# Side-chain substitutions in a minibinder for 3-isopropylmalate dehydratase

The target is the small subunit of 3-isopropylmalate dehydratase from Methanomicrobia, or possibly one domain of it.

Target sequence: MALKNIRSKVLRVYPPDTNTDEVISGKYKYDELDLKKLAVHAFESIDPTFYADSQKVKDPILVASTNFGCGSSREQAPQVILACGVSCIIAESYARIFYRNGFNIGLPLIECKGISKEARQGDELEVDFSKNEVRNLTTGKVLPMKPIPEFMQQLLEAGGLMPYLKKQHK

Starting binder, 69 residues: QDYEKLSDEELKEFGEMLLQAATDGLETISEEDMKLLEKEFPKVARVSPELLREFRKVVREWRRIRRRQ

The two are predicted to dock like this:
């Protein structure tokens, strides 16, 4: 089974070093809140309209610059992004821990140099997993993306690490 | 299983991903999921005794948390 291309609008473009506390505040007690309730607070400290806007766009795409997801390790950070309905993130680079956490929950994290300078909020993008490119359908620009390793693709197809392990166990 | 056929480098990365998932989800991992992790982790960590030692620490802490609950 192959990954389906993703085509949607850019909801936001985030600057370098957007950290996990900016994605979801540490003040929430994650073990007491369900994920849907946490998602309404996604990015609330720096982007208070994020959740409302995310619900107006089908499968929105986030764009970011370098080192997205830095700061303390939190599996809830990519979880709330996914719970908002985000189809993928496309960034210049990711903090290592955040990168792993995204794939562990089935959130595609695309590495694409130049993307933060070539995409704006409202642009329509297409991520092509067969050609390994990001196409800006609004501007016509095409950027190469870093290929996702095969086992990472399998994690995405399974919906994350635990679903993948359950499938392999059978 | 497919992951058992990975190269040593790929297995180290996969093992690190498993360890990170267990560590970050320590307070939320269900009994069923932890049993699955305990069964599968040694197969992945065969290339790194350090990963296996760290996983065992996570399991001990997970059990400690469960006894408090």

The site on the target is mostly helical. One side is largely polar, with Arg96, Arg100, Asn101 and Asn104 alongside Ile97 and Phe103. The other offers hydrophobic Phe151, Met152, Leu155, Leu161, Met162, Tyr164 and Leu165, followed by Lys166, Gln168 and His169. The binder meets this surface with its N-terminal loop and first two helices.

All structures and binding outcomes here are computed, not measured. Each variant is made from the best design so far, and a substitution is carried forward only if it improves predicted binding.

## Gln20Arg

Binder Gln20, in helix 1, lies against target Ile97 and Arg100 and hydrogen-bonds to Asn101 and the Ile97 backbone. With Gln20Arg, the binder is predicted to bind more weakly than the starting design.

The binder shifts, and the new arginine only grazes target Arg100. The likely costs are the lost hydrogen bonds and a positive charge brought toward an already positive patch.

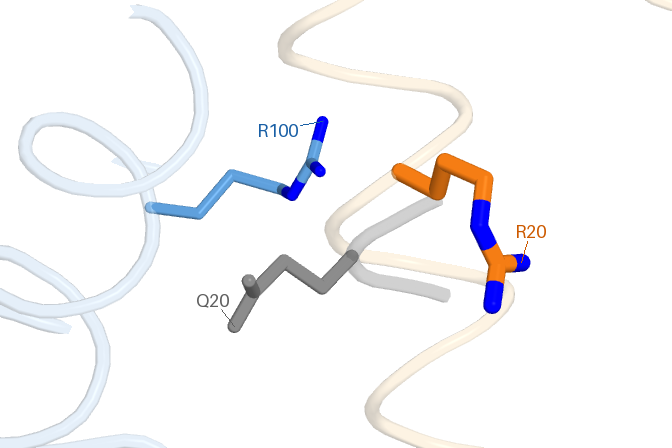
Gln20Arg near target Arg100, with the old binder laid onto the new pose, the old side chain gray, the new one orange and the target blue. Here and below, any dashes link polar atoms that lie close in one sampled model; the text counts only contacts that most of the models share.

## Met17Leu

Binder Met17, in helix 1, rests against target Arg100 and Met152. Versus the best design so far, the Met17Leu variant is predicted to be a far weaker binder.

The variant cannot be placed reliably on the target, so its contacts are unknown. Both residues are hydrophobic, which suggests that methionine's reach and unbranched shape matter here.

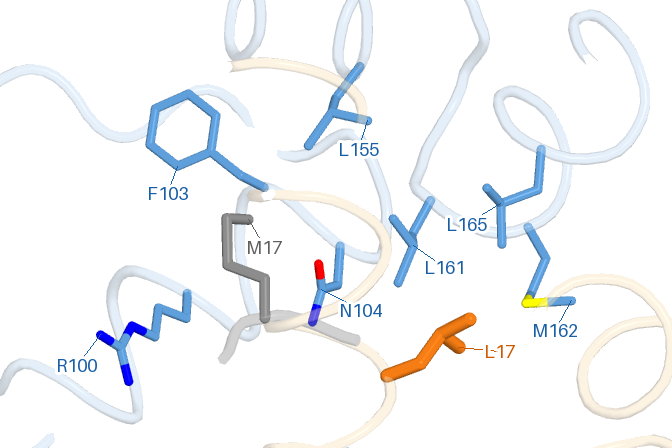
Met17Leu, laid onto the earlier design's pose, among target residues including Arg100, Phe103, Asn104 and Leu155.

## Ala21Val

Binder Ala21, in helix 1, makes only glancing contact with target Asn104 and Leu161. The predicted effect of Ala21Val on binding is roughly neutral, so alanine stays.

Valine finds no lasting partner. The pose shifts, bringing binder Leu6, Leu11 and Ser48 to target His169 while binder Gln20 leaves target Arg100. These gains and losses may cancel.

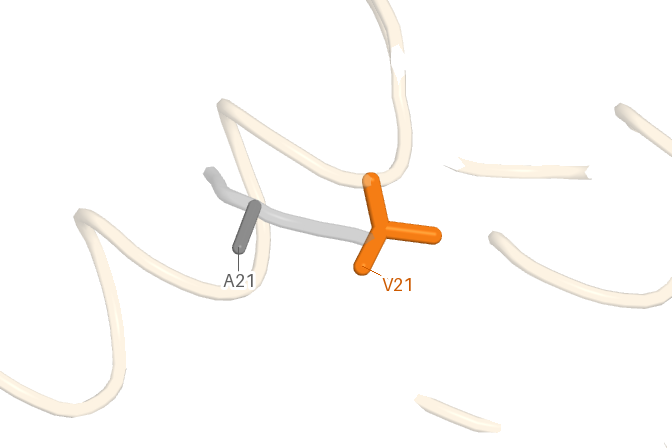
Ala21Val, with the old binder laid onto the new pose and no target residue close enough to draw.

## Phe14Val

Binder Phe14 extends from helix 1 to target Phe151, Leu161 and Tyr164. Following Phe14Val, the binder is expected to bind more weakly.

No dependable bound arrangement emerges. Valine keeps the hydrophobic character, but is probably too short to span the patch that the ring covers.

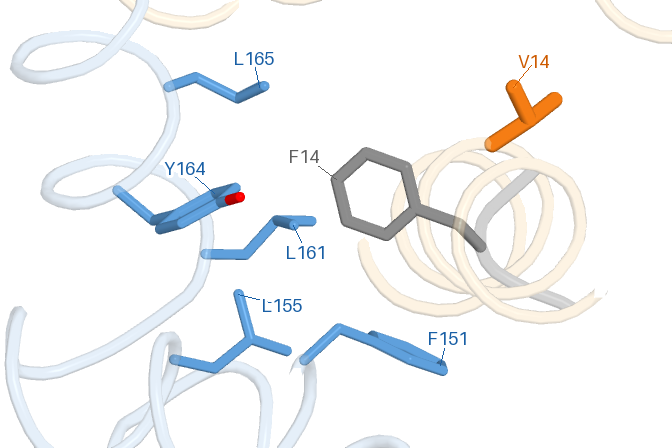
Phe14Val, laid onto the earlier design's pose, with target Phe151, Leu155, Leu161, Tyr164 and Leu165.

## Gln20Tyr

Gln20Tyr replaces the binder amide that hydrogen-bonds to target Asn101 and the Ile97 backbone. The substitution is predicted to reduce affinity.

Tyrosine still touches target Ile97 but makes neither bond, and binder Asp24 comes close to the like-charged target Glu75. Since arginine also loses these bonds, the position seems to depend on glutamine's amide, which can both donate and accept.

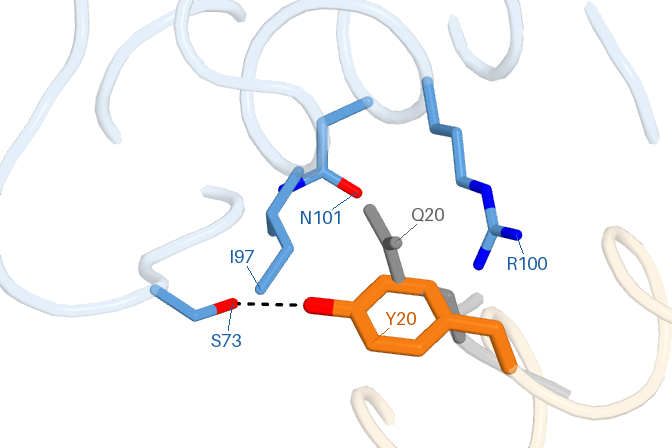
Gln20Tyr with target Ser73, Ile97, Arg100 and Asn101.

## Glu13Ala

Binder Glu13, in helix 1, forms salt bridges with target Arg96 and Arg100 and leans on Phe151. With Glu13Ala, modelled binding is far weaker than for the best design so far.

The binder's placement becomes uncertain. A methyl group cannot pair with arginine and offers little packing surface, so the loss plausibly reflects both charge and length.

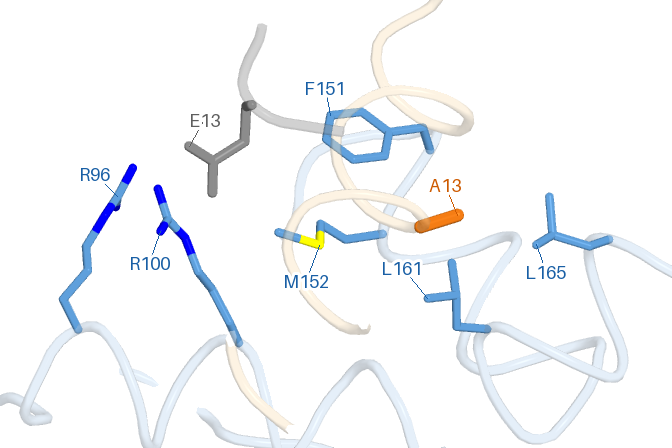
Glu13Ala, laid onto the earlier design's pose, with target residues including Arg96, Arg100 and Phe151.

## Glu13Lys

Glu13Lys reverses the charge of the same binder residue, the partner of target Arg96 and Arg100. Against the best design so far, this variant is predicted to be the weaker binder.

Lysine holds no stable contact, as charge repulsion would suggest. In a shifted pose, binder Lys12 meets target Met162, binder Leu19 meets target Phe151 and Leu155, and binder Gln20 loses target Arg100. Charge alone cannot explain why lysine costs less than alanine; the new packing may partly compensate.

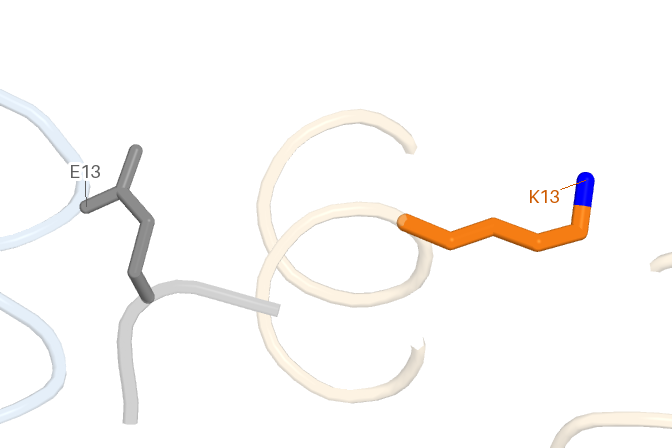
Glu13Lys, with the old binder laid onto the new pose and no target residue near enough to show.

## Ala21Leu

Ala21Leu puts a large hydrophobic side chain where the binder's alanine skims target Asn104 and Leu161. Its computed effect on binding is negative.

Leucine does not settle against the target. The binder moves, with its Leu6 and Leu11 reaching target His169 and its Thr23 reaching target Arg100. Given that valine is tolerated, leucine may exceed the available room.

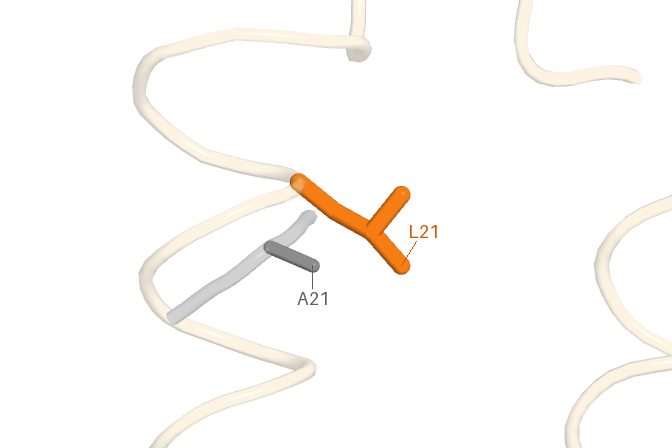
Ala21Leu, with the old binder laid onto the new pose and no target residue within drawing distance.

## Glu40Tyr

Binder Glu40, in helix 2, just brushes target His169. Following Glu40Tyr, the binder is predicted to hold the target more weakly.

The complex has no trustworthy geometry, and so light an original contact does not explain the loss. Evidently a peripheral residue is not always free to change.

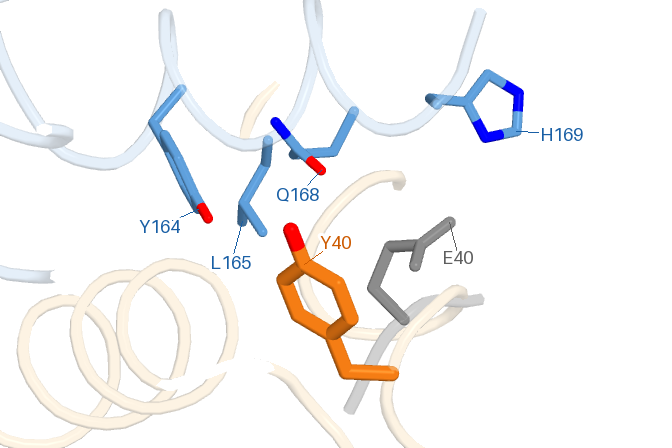
Glu40Tyr, laid onto the earlier design's pose, with target Tyr164, Leu165, Gln168 and His169.

## Ala21Thr

Ala21Thr adds a hydroxyl and a methyl to the binder residue that lightly touches target Asn104 and Leu161. The substitution is predicted to enhance affinity, and this variant becomes the best design so far.

Threonine hydrogen-bonds to target Asn104 and sits against Met162. The pose shifts, adding packing between binder Glu13 and target Arg100, and between binder Met17 and target Phe103 and Asn104. Valine has nearly the same shape but brings no gain, so the hydroxyl is the likely cause.

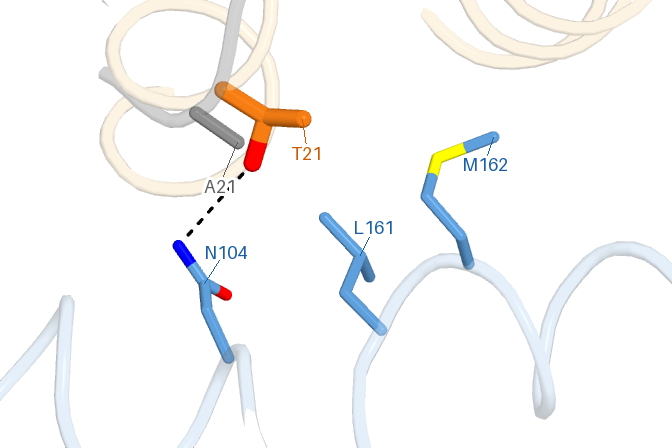
Ala21Thr with target Asn104, Leu161 and Met162.

## Leu36Trp

In the design now carrying Thr21, binder Leu36 of helix 2 contacts target Met162, Lys166 and His169. With Leu36Trp, the binder is predicted to bind far more weakly than the best design so far.

Its position on the target is too uncertain to assign contacts. The bulky indole may keep helix 2 from seating.

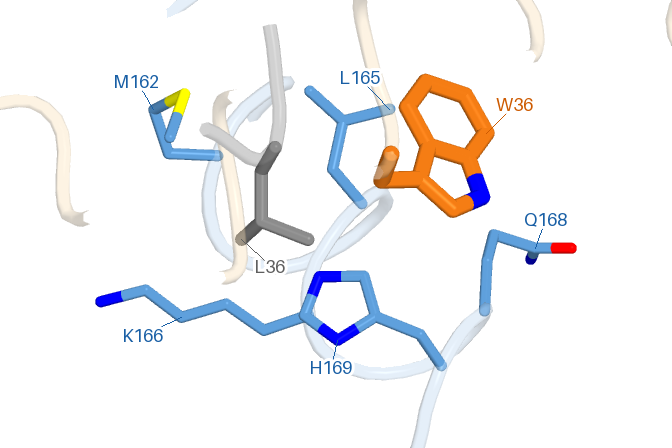
Leu36Trp with target Met162, Leu165, Lys166, Gln168 and His169.

## Glu10Gln

Binder Glu10, in helix 1, lies against target Phe151. Versus the best design so far, the Glu10Gln variant is expected to bind about equally well, and it is not kept.

Glutamine makes no persistent contact, and binder Met17 loses its touch on target Phe103. Neither these contacts nor the charge at position 10 appears to contribute much.

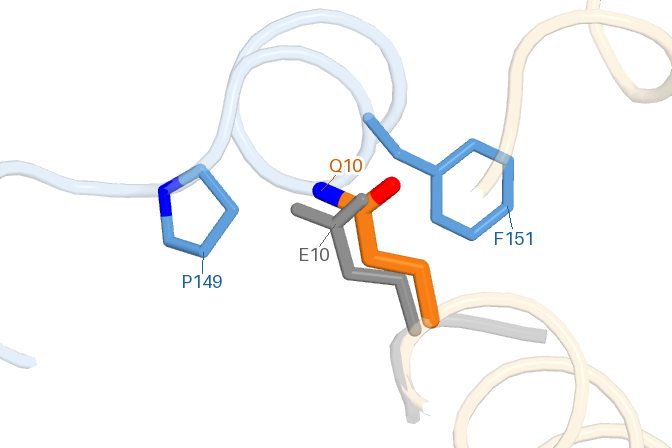
Glu10Gln with target Pro149 and Phe151.

## Leu6Val

Binder Leu6, in the N-terminal loop, also touches target Phe151. The modelled effect of Leu6Val on binding is about neutral, and leucine stays.

The shorter valine loses hold of the target. Packing also lapses between binder Thr21 and target Met162, and between binder Asp24 and target Glu75. These contacts may be minor, or separating the two acids may offset the losses.

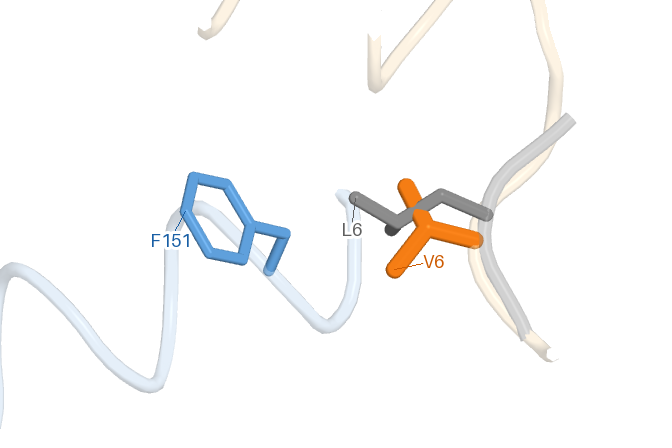
Leu6Val beside target Phe151.

## Met17Lys

Binder Met17 is now surrounded by target Arg100, Phe103, Asn104, Met152 and Leu155. Following Met17Lys, predicted binding is far weaker.

No reliable bound structure results. Lysine is long and unbranched like methionine, but would probably bury a positive charge in a largely nonpolar pocket beside target Arg100. Together with the leucine result, this suggests that the pocket selects for both shape and hydrophobicity.

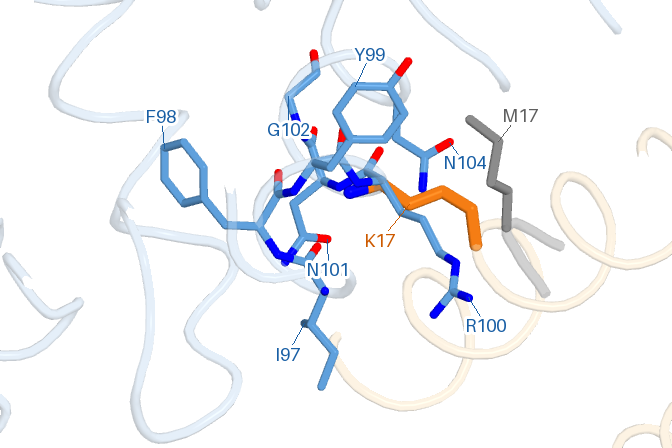
Met17Lys, laid onto the earlier design's pose, with target residues including Ile97, Arg100, Asn101 and Asn104.

## Leu36Phe

Leu36Phe places a phenyl ring where the binder's leucine meets target Met162, Lys166 and His169. The computed result is reduced affinity.

Phenylalanine keeps target Lys166 and His169 but loses Met162, and binder Lys39 parts from target His169. The larger tryptophan costs more, consistent with a space that suits leucine and accommodates rings poorly.

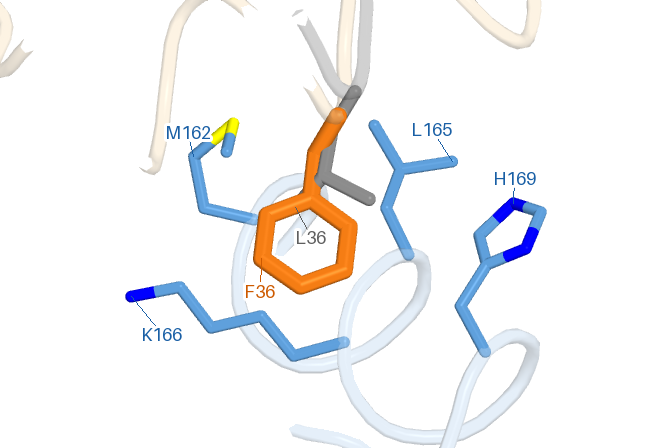
Leu36Phe with target Met162, Leu165, Lys166 and His169.

## Gln1Met

Binder Gln1, at the tip of the N-terminal loop, has no consistent contact with the target. With Gln1Met, the binder is predicted to bind more strongly than the best design so far, and Met1 is carried forward alongside Thr21.

Methionine lies against target Phe151 and Tyr164, while its backbone hydrogen-bonds to Tyr164 and Gln168. Binder Phe14 gains target Leu155 and binder Thr21 gains target Leu161, although binder Glu40 loses its packing against target His169. A flexible nonpolar side chain suits aromatic surfaces and probably anchors the end of the chain.

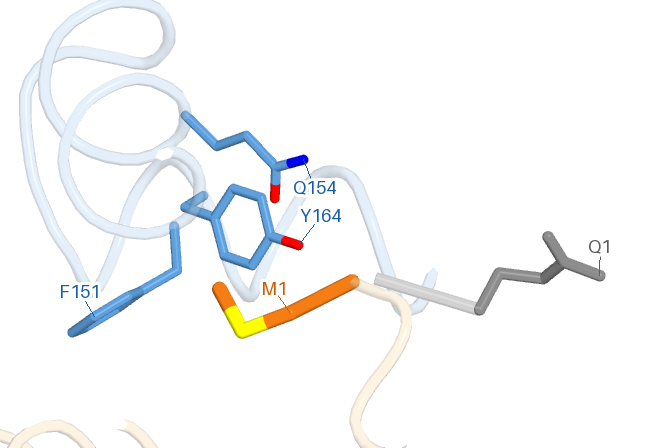
Gln1Met, with the old binder laid onto the new pose, beside target Phe151, Gln154 and Tyr164.

## Glu10Tyr

Glu10Tyr introduces an aromatic ring where the binder's glutamate touches target Phe151. Compared with the best design so far, this variant is predicted to be the weaker binder, so glutamate stays.

Tyrosine contacts both Pro149 and Phe151 of the target, so the contacts do not explain the decline. Touching more of the target does not guarantee a better prediction.

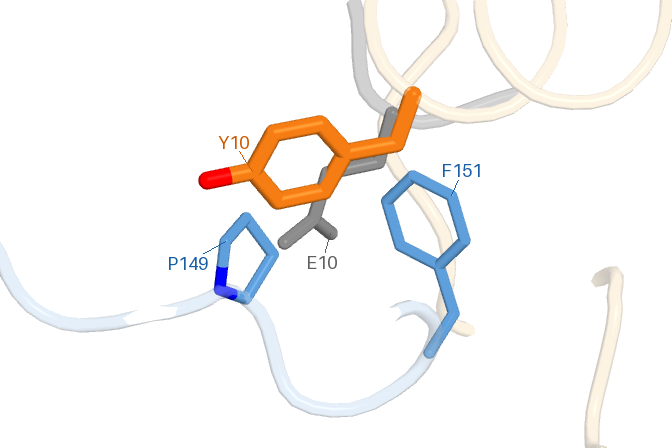
Glu10Tyr with target Pro149 and Phe151.

## The best design overall

The best design combines Ala21Thr and Gln1Met. It is predicted to bind far better than the starting design, and its interface is modelled with confidence.

Final binder sequence: MDYEKLSDEELKEFGEMLLQTATDGLETISEEDMKLLEKEFPKVARVSPELLREFRKVVREWRRIRRRQ

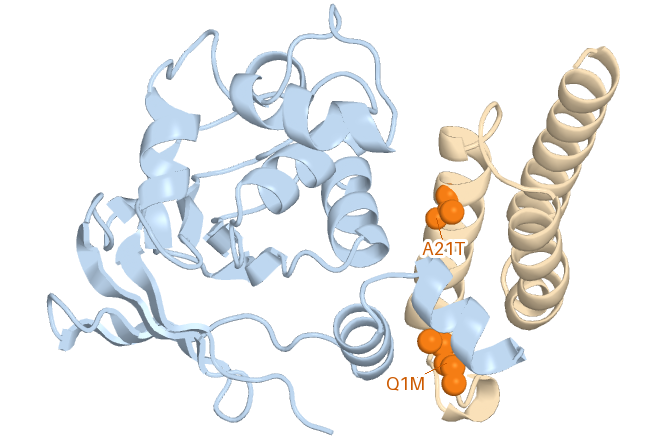
The whole final complex, with the target pale blue, the binder pale orange and the substituted binder side chains, Met1 and Thr21, as orange spheres.

## What this target wants from a binder

The predictions favor a first helix that matches both sides of the site. Toward the polar side, they favor glutamate at binder position 13 to pair with target Arg96 and Arg100, glutamine at 20 to hydrogen-bond with target Asn101 and the Ile97 backbone, and threonine at 21 to offer a hydroxyl to target Asn104. Toward the hydrophobic side, they favor phenylalanine at binder position 14, across target Phe151, Leu155 and Leu161. Between the two, binder position 17 does best with slender, nonpolar methionine.

Beyond that helix, the predictions favor methionine at binder position 1 against target Phe151 and Tyr164, leucine at 36 against target Met162, Lys166 and His169, and glutamate at 40, which hydrogen-bonds to target His169 in the final design. Binder positions 6 and 10 tolerate the conservative changes to valine and glutamine, respectively.

The largest predicted losses come from alanine at binder position 13, leucine or lysine at 17, and tryptophan at 36. The predictions also advise against positive charge at 13 or 20, valine at 14, leucine at 21, phenylalanine at 36, and tyrosine at 10, 20 or 40. On this surface, they reward well-matched shape and hydrogen bonding over added bulk.